The target is a type II toxin-antitoxin system VapC family toxin from Saprospirales.

Target sequence: MLIDSNIIIIASKLTNIGVLNYLKKREKALCASIVSKIEVLGYHQLKQVEKEFLNNFFNAIPILQLDAVVAEKAIELRQRKPLSLADSILAATALVNNLPLFTDNIKDYAGIKGLKLISVDDALSSS

Starting minibinder sequence: SLSSDKKEALAKAAVKAILKKAGPGSEEGLRAARGVLYELFFMLPSEDEPESESEDLRRLYNFMKENFGDEFADIILEVYRKLFQ

Modelled complex:
């Protein structure tokens, strides 16, 4: 399961321990994109305490790289639909690796053929 | 090992109790609350490991005592007792 950047941020909050536990229960099946690591850890207003916690999270799971195959797929997706650069790379990474994408923004990815989506609501209702 | 359901329940109650004790916006309270999450979810062994639940609890208590002091560590025991005893 590929995690979108917003899910990682949500899991870092002291008010969202249920999301954190959901992710840790599935840790062996989790991965993230390098673009999510850059986006999350590169945020200029990130407090040091939050940065340390998030860095430990990224160190615990595989980080999928942006290679040429993923880049070409991301280009195709952006030509068909108004996706942000980060969202296009995430969707492309999920498609190329045949992974479901865990996101709080189901609407942003709607209509992308072959992309399997997991929502936060679905995840928390199953616990 | 502590089950994932017990880890979640303990984490929620301990974070709430620590922040209430330290006061809202306390930097030390926030660090201690994140320390609980770090130890429970990143450092303690998985459910598949042979450690007992009491060993996990002792490890969490000692971690909190060594890094944040007796007051926050004692909250862990109080919360655990209230939830599971």
């Amino acid at each position: 399961m590929l995690i979108d950047s917003n899910i990682i941020i949500i899991a870092s909050k002291l008010t969202n321990i249920g999301v954190l536990n959901y992710l840790k229960k599935r840790e062996k099946a989790l991965c993230a994109s390098i673009v999510s690591k850059i986006e999350v850890l590169g945020y200029h207003q990130l407090k040091q305490v939050e940065k340390e916690f998030l860095n430990n999270f990224f160190n615990a799971i595989p980080i999928l790289q942006l290679d040429a195959v993923v880049a070409e797929k991301a280009i195709e997706l952006r030509q068909r639909k108004p996706l942000s650069l980060a969202d296009s790379i995430l969707a492309a990474t999920a498609l190329v690796n045949n992974l479901p994408l865990f996101t709080d923004n189901i609407k942003d990815y709607a209509g992308i053929k072959g992309l399997k989506l997991i929502s936060v609501d679905d995840a928390l209702s199953s616990s | 090992s502590l089950s994932s359901d017990k880890k979640e329940a303990l984490a929620k109650a301990a974070v709430k109790a620590i922040l209430k004790k330290a006061g809202p916006g306390s930097e030390e309270g926030l660090r201690a609350a994140r320390g609980v999450l770090y130890e429970l979810f990143f450092m303690l062994p998985s459910e598949d490991e042979p450690e007992s639940e009491s060993e996990d609890l002792r490890r969490l208590y000692n971690f909190m005592k060594e890094n944040f002091g007796d007051e926050f560590a004692d909250i862990i025991l109080e919360v655990y007792r209230k939830l599971f005893q």

Every structure and outcome here comes from computer prediction, with nothing measured in a lab.

Q: What does F42L, in the binder's second helix, do to the starting design?

A: The modelled interaction gets stronger, and this mutant becomes the reference, the design on which further substitutions are made. F42 lies against target K24, F53, N56 and F57, while leucine keeps F53 and N56 and the binder shifts. Binder S4 gains a hydrogen bond to target N21, though some packing is lost elsewhere. A smaller hydrophobic side chain may let the binder settle more comfortably.

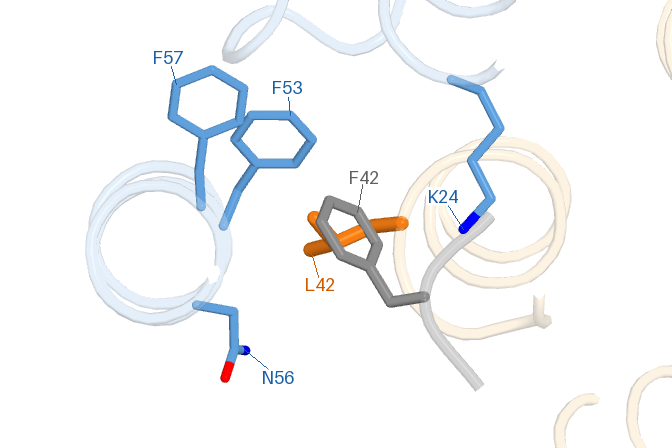
F42L beside target K24, F53, N56 and F57, with the old side chain in gray, the new one in orange and target residues in blue. Dashes in these pictures mark polar contacts in a single prediction; the description keeps to bonds found in a majority of the models.

Q: How does S46P, in the loop after the binder's second helix, fare?

A: It is computed to be highly unfavorable and is dropped. Serine touches target E27 and hydrogen-bonds to it, whereas the mutant cannot be placed reliably on the target. Proline lacks both a hydroxyl and a backbone NH, and its ring may force the loop into an unsuitable shape.

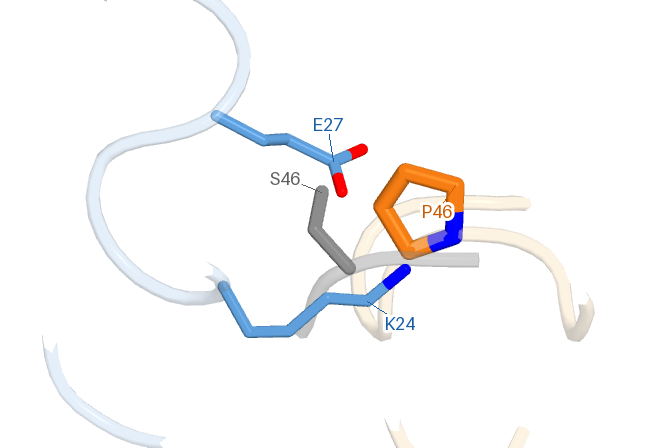
S46P with target K24 and E27.

Q: What follows from L37I in the binder's second helix?

A: The modelled interaction gets much weaker, so L37 stays. Leucine sits among the hydrophobic target residues L14, I17 and L20, and with isoleucine no dependable arrangement of the complex emerges. The two are the same size, which suggests that shape matters: isoleucine branches next to the backbone and may fit this patch or the helix less well.

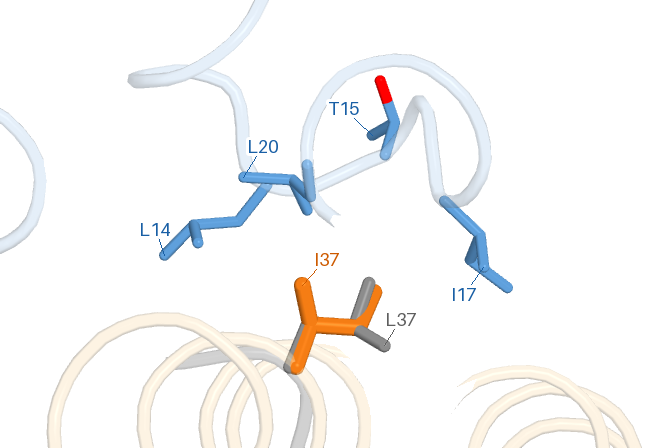
L37I laid onto the earlier design's pose, with target L14, T15, I17 and L20.

Q: What is the effect of R34Q, about a turn earlier in that helix?

A: This substitution is computed to be very unfavorable and is not kept. R34 rests against target L14 and lies near the like charge of target K47. Glutamine removes that repulsion, yet the binder's placement becomes uncertain. Arginine's long side chain may provide packing that is worth more than the charge costs.

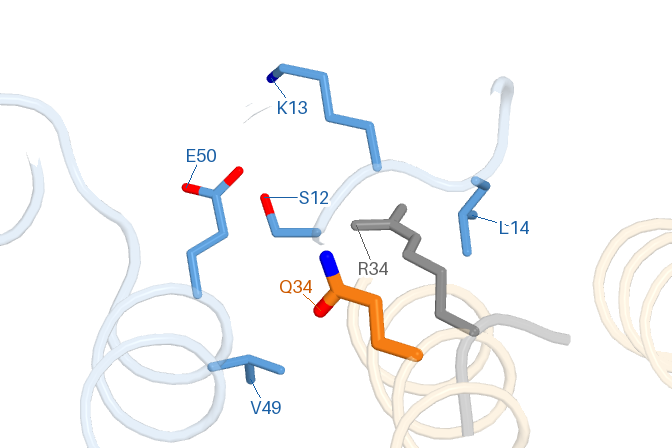
R34Q near target S12, K13, L14, V49 and E50.

Q: How does K7R, in the binder's first helix, compare with the reference?

A: It strengthens the modelled interaction and joins F42L in the reference. Both side chains put a positive charge near target K24, but arginine also packs against it. Binder F41 gains contact with K24 too, while binder S4 loses its contact with target K25. Better packing around the lysine's hydrocarbon stem plausibly accounts for the gain.

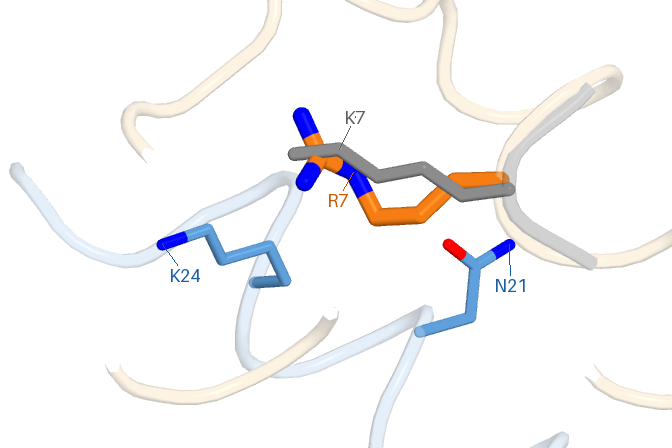
K7R with target N21 and K24.

Q: What happens with F41Y in the binder's second helix?

A: The modelled interaction becomes far weaker, and F41 is retained. Either ring lies against target I17, L20, N21 and K24, and tyrosine adds a hydrogen bond to N21. Elsewhere, binder Y38 loses target L14 and E52, while the first helix gains some packing. Accommodating a polar hydroxyl may carry a cost, but these contacts do not clearly explain so large a drop.

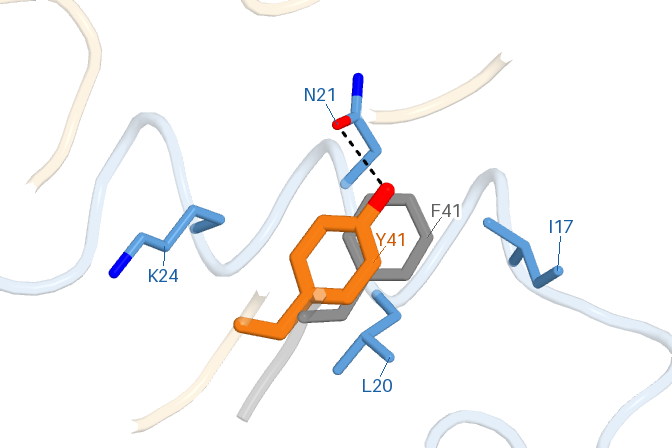
F41Y among target I17, L20, N21 and K24.

Q: What does L42P do at the neighboring binder position?

A: It is computed to be strongly unfavorable, leaving the reference as it is. In the reference, L42 covers target F53, N56 and F57, but the proline mutant has no trustworthy docked position. Proline cannot donate a helical backbone hydrogen bond and has little reach, so it probably distorts the helix and gives up the packing as well.

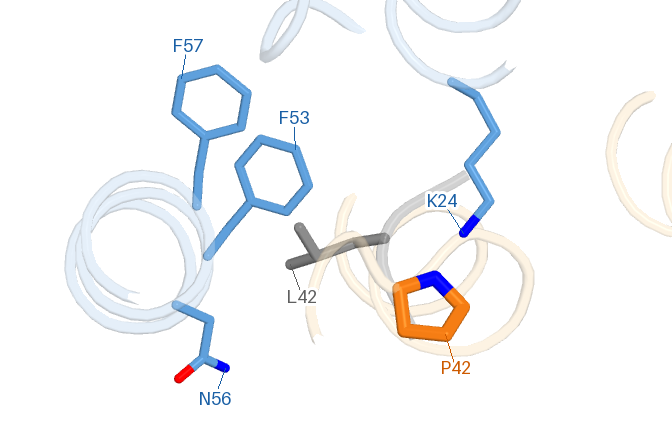
L42P with target K24, F53, N56 and F57.

Q: How does the design respond to R81D in its fourth helix?

A: The modelled interaction gets weaker, and R81 stays. Neither residue makes a lasting contact with the target. Even so, binder Y38 loses its packing with target L14 and E52 and its hydrogen bond to target N56, while binder S4, E8 and R31 gain packing. The charge reversal may act indirectly through the binder's fold or overall charge, although the contacts leave the cause open.

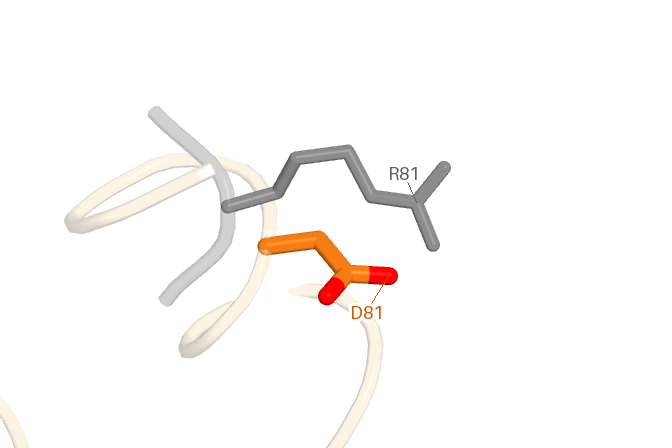
R81D, with no target residue near enough to be drawn.

Q: What comes of R34Y in the binder's second helix?

A: It is computed to be favorable, and the reference now carries K7R/R34Y/F42L. Where arginine touches only target L14, tyrosine reaches L14, V49, E50 and F53 and hydrogen-bonds to the backbone of target S12. Binder Y38 gives up some contacts, and the first helix picks up others. The ring appears to fill a largely hydrophobic site while its hydroxyl finds a polar partner, a combination the shorter glutamine would struggle to offer.

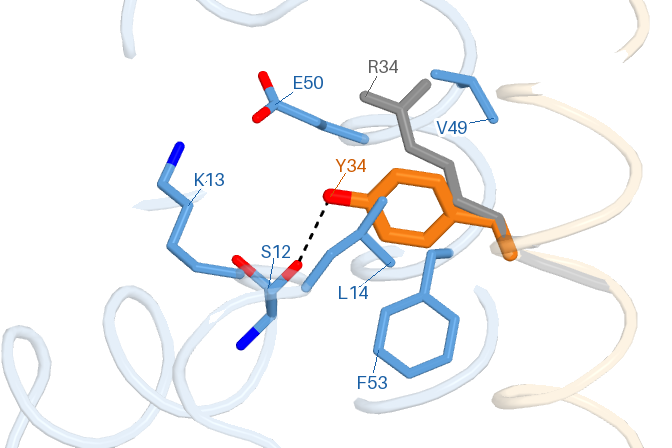
R34Y, with the old binder laid onto the new pose, beside target S12, K13, L14, V49, E50 and F53.

Q: What does the binder substitution F41Y do in this reference?

A: The modelled interaction is essentially unchanged, so F41 remains. Tyrosine again keeps the packing with target I17, L20, N21 and K24 and hydrogen-bonds to N21. Its backbone also bonds to target K24, while binder Y38 loses target F53. The earlier heavy penalty is absent, perhaps because Y34 steadies the interface, but in neither setting does extra hydrogen bonding bring a predicted gain.

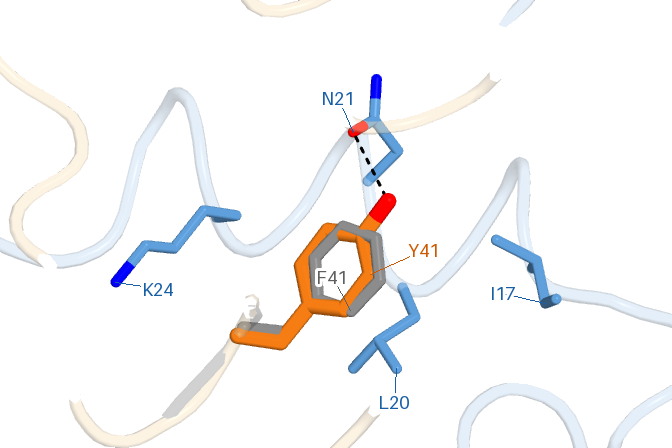
F41Y with target I17, L20, N21 and K24.

Q: How does L42I, in the binder's second helix, turn out?

A: It is computed to be about neutral and is not adopted. Isoleucine meets target F53, N56 and F57 just as leucine does, although binder R7 stops packing against target K24. The same exchange is very costly at binder position 37, so position 42 seems less particular about how its side chain branches.

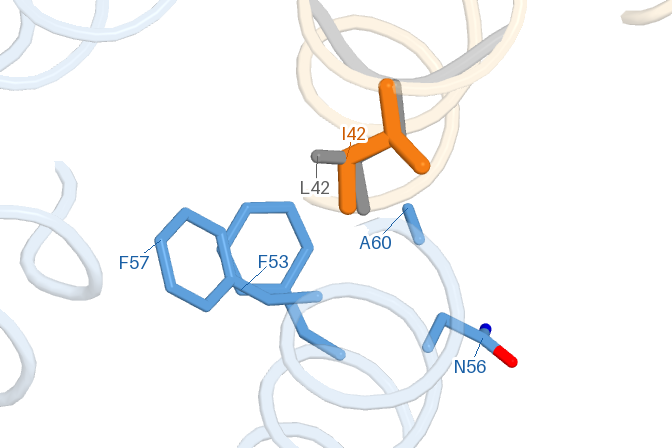
L42I near target F53, N56, F57 and A60.

Q: What is the result of L44G in the binder's loop?

A: The modelled interaction holds about level, and the reference keeps L44. This position hydrogen-bonds to target K24 through its backbone, which glycine also does. Elsewhere, the charge of binder R7 no longer sits close to K24. The leucine side chain apparently contributes little to the interface.

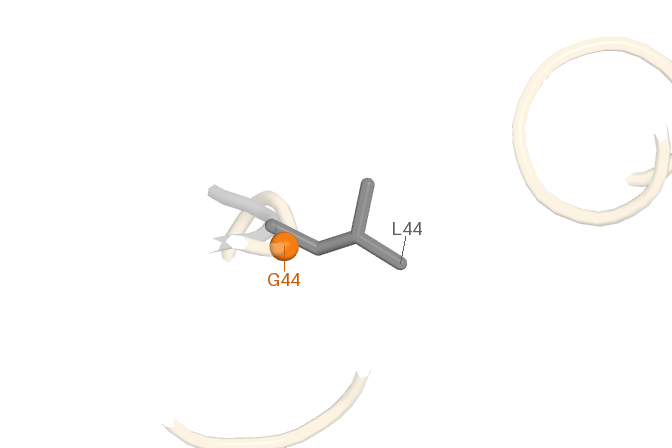
L44G, with no target residue within drawing distance.

Q: What about S46Q, farther along the same loop?

A: The computed effect is negligible, so S46 stays. Glutamine preserves the backbone hydrogen bond to target E27 but loses serine's packing against it, and binder R7 loses its packing with target K24. Set beside the proline result, this suggests that the loop's backbone matters more here than its side chain.

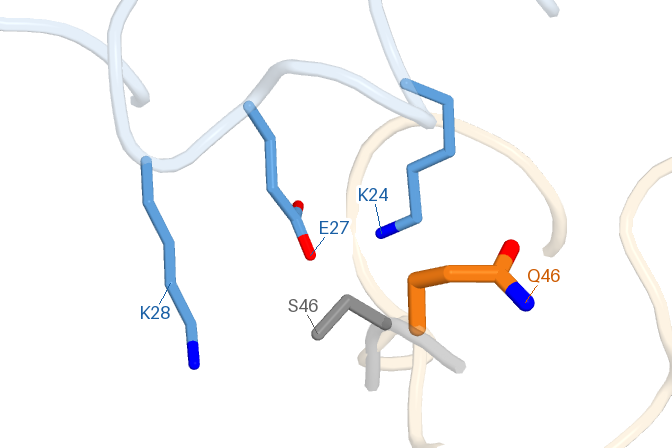
S46Q beside target K24, E27 and K28.

Q: What does Y34I do in the binder's second helix?

A: It greatly weakens the modelled interaction and is discarded. Tyrosine bonds to the backbone of target S12 and spans target L14, V49, E50 and F53, whereas the mutant yields no convincing complex. Hydrophobicity alone seems insufficient. Isoleucine, like glutamine, probably lacks the reach that arginine and tyrosine have at this site.

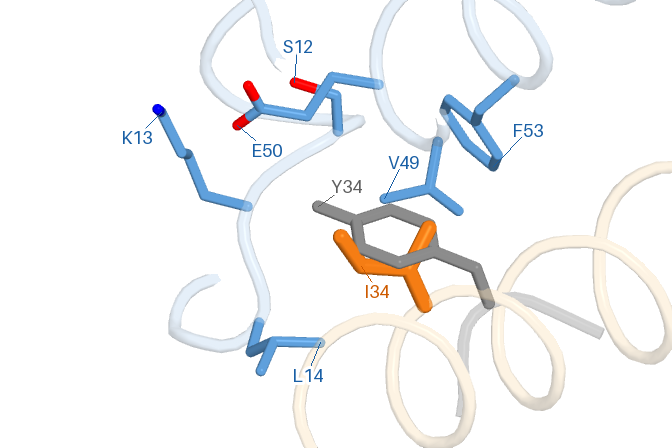
Y34I with target S12, K13, L14, V49, E50 and F53.

Q: How does the mutant with L42E in that helix fare?

A: Its modelled interaction is much weaker, so L42 is retained. Leucine's contacts with target F53, N56 and F57 disappear, and glutamate finds no steady partner. The binder shifts, with its R7 leaving target K24 and its Y38 leaving target F53. A carboxylate is costly to remove from water and is probably a poor match for this aromatic patch.

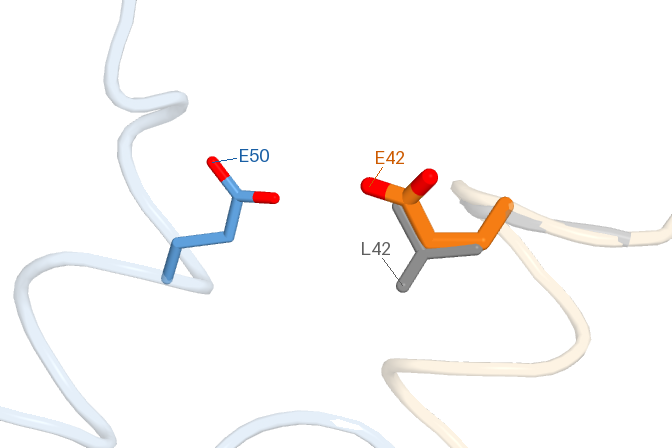
L42E, with the old binder laid onto the new pose and target E50 drawn.

Q: What follows from L30F, earlier in the binder's second helix?

A: It is computed to be roughly neutral, and L30 stays. Leucine touches target V49, and phenylalanine extends that contact to target L14 and K47. The wider coverage brings no predicted benefit, possibly because it lies at the edge of the interface, where a ring would remain partly exposed.

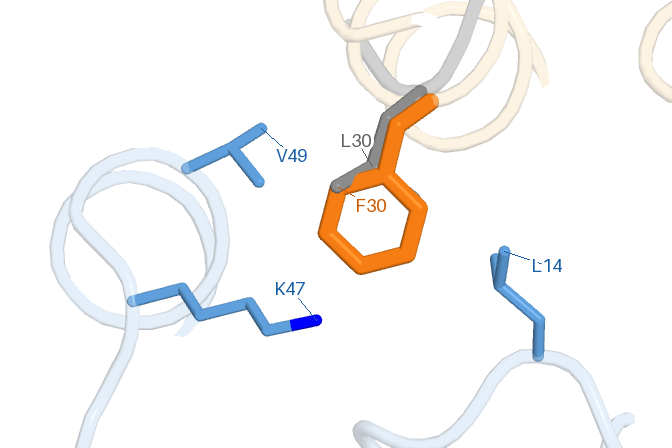
L30F near target L14, K47 and V49.

Q: What happens with S4R, near the start of the binder's first helix?

A: The substitution is computed to be highly unfavorable and is left behind. Serine hydrogen-bonds to target N21 through both backbone and side chain and rests against target K25. Arginine keeps only the backbone bond. Binder R7 and L44 also lose their contacts with target K24, though binder F41 gains a backbone bond to it. A long, positive side chain likely fits poorly in a close approach beside target K24 and K25.

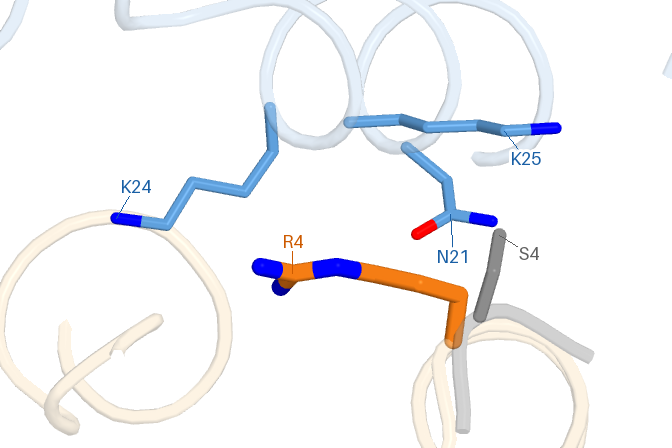
S4R with target N21, K24 and K25.

Q: How does S46N, in the binder's loop, compare with the reference?

A: The modelled interaction stays much the same, and serine is kept. Asparagine trades the packing and backbone hydrogen bond with target E27 for a hydrogen bond to the backbone of target K24. The loop seems able to use either partner when it carries a polar residue with an ordinary backbone.

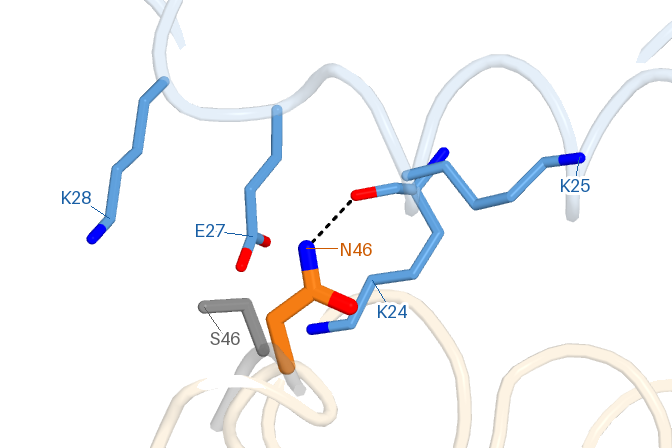
S46N beside target K24, K25, E27 and K28.

Q: What is the effect of L19I in the binder's first helix?

A: It is computed to make no real difference and is not carried forward. Leucine only grazes target L14, and isoleucine has no persistent contact with the target. A conservative exchange at such a marginal position presumably has little to gain or lose.

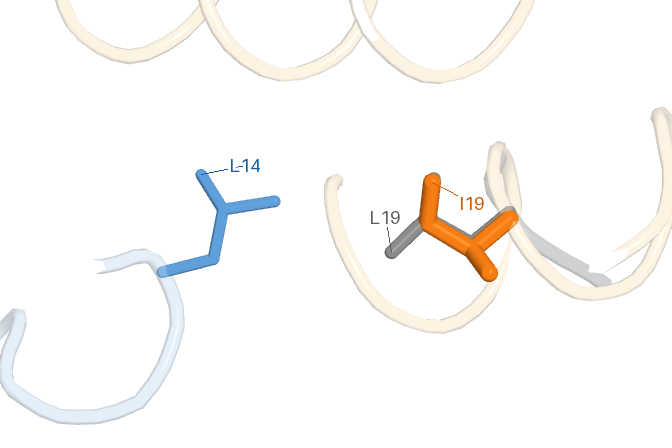
L19I with target L14.

The best design overall is K7R/R34Y/F42L. Its modelled interaction is much stronger than that of the starting design, and its interface is predicted with confidence.

Final sequence: SLSSDKREALAKAAVKAILKKAGPGSEEGLRAAYGVLYELFLMLPSEDEPESESEDLRRLYNFMKENFGDEFADIILEVYRKLFQ

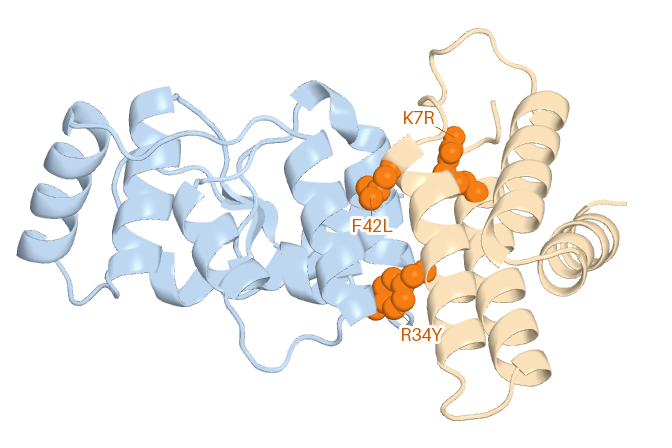
The whole final complex, with the target in pale blue, the binder in pale orange and the side chains changed by K7R/R34Y/F42L as orange spheres.

The predictions favor a binder that lays a helix across the target's hydrophobic surface of L14, I17, L20, V49, F53 and F57, with binder positions 34, 37, 41 and 42 at the heart of the contact. Position 34 does best with tyrosine, which combines broad packing with a hydrogen bond to the backbone of target S12. Position 37 favors leucine over its isomer, position 41 is well served by phenylalanine, and position 42 prefers a medium-sized aliphatic side chain, either leucine or isoleucine.

Around this core, the predictions favor a small polar serine at binder position 4, bonding to target N21, and arginine at position 7, lying against target K24. The binder's loop meets target K24 and E27 largely through its backbone, and it tolerates glycine at 44 and glutamine or asparagine at 46. Salt bridges from binder R31 to target E52 and from binder E49 to target K28 also appear in the final model, although no mutant tests them.

The changes to avoid in the binder, by these predictions, are proline at 42 or 46, glutamate at 42, isoleucine at 37, shorter side chains such as glutamine or isoleucine at 34, arginine at 4, and the charge reversal R81D, even though it lies away from the target. Tyrosine at 41 is neutral at best and phenylalanine at 30 adds nothing, so an extra hydrogen bond or a wider contact does not by itself make the modelled interaction stronger.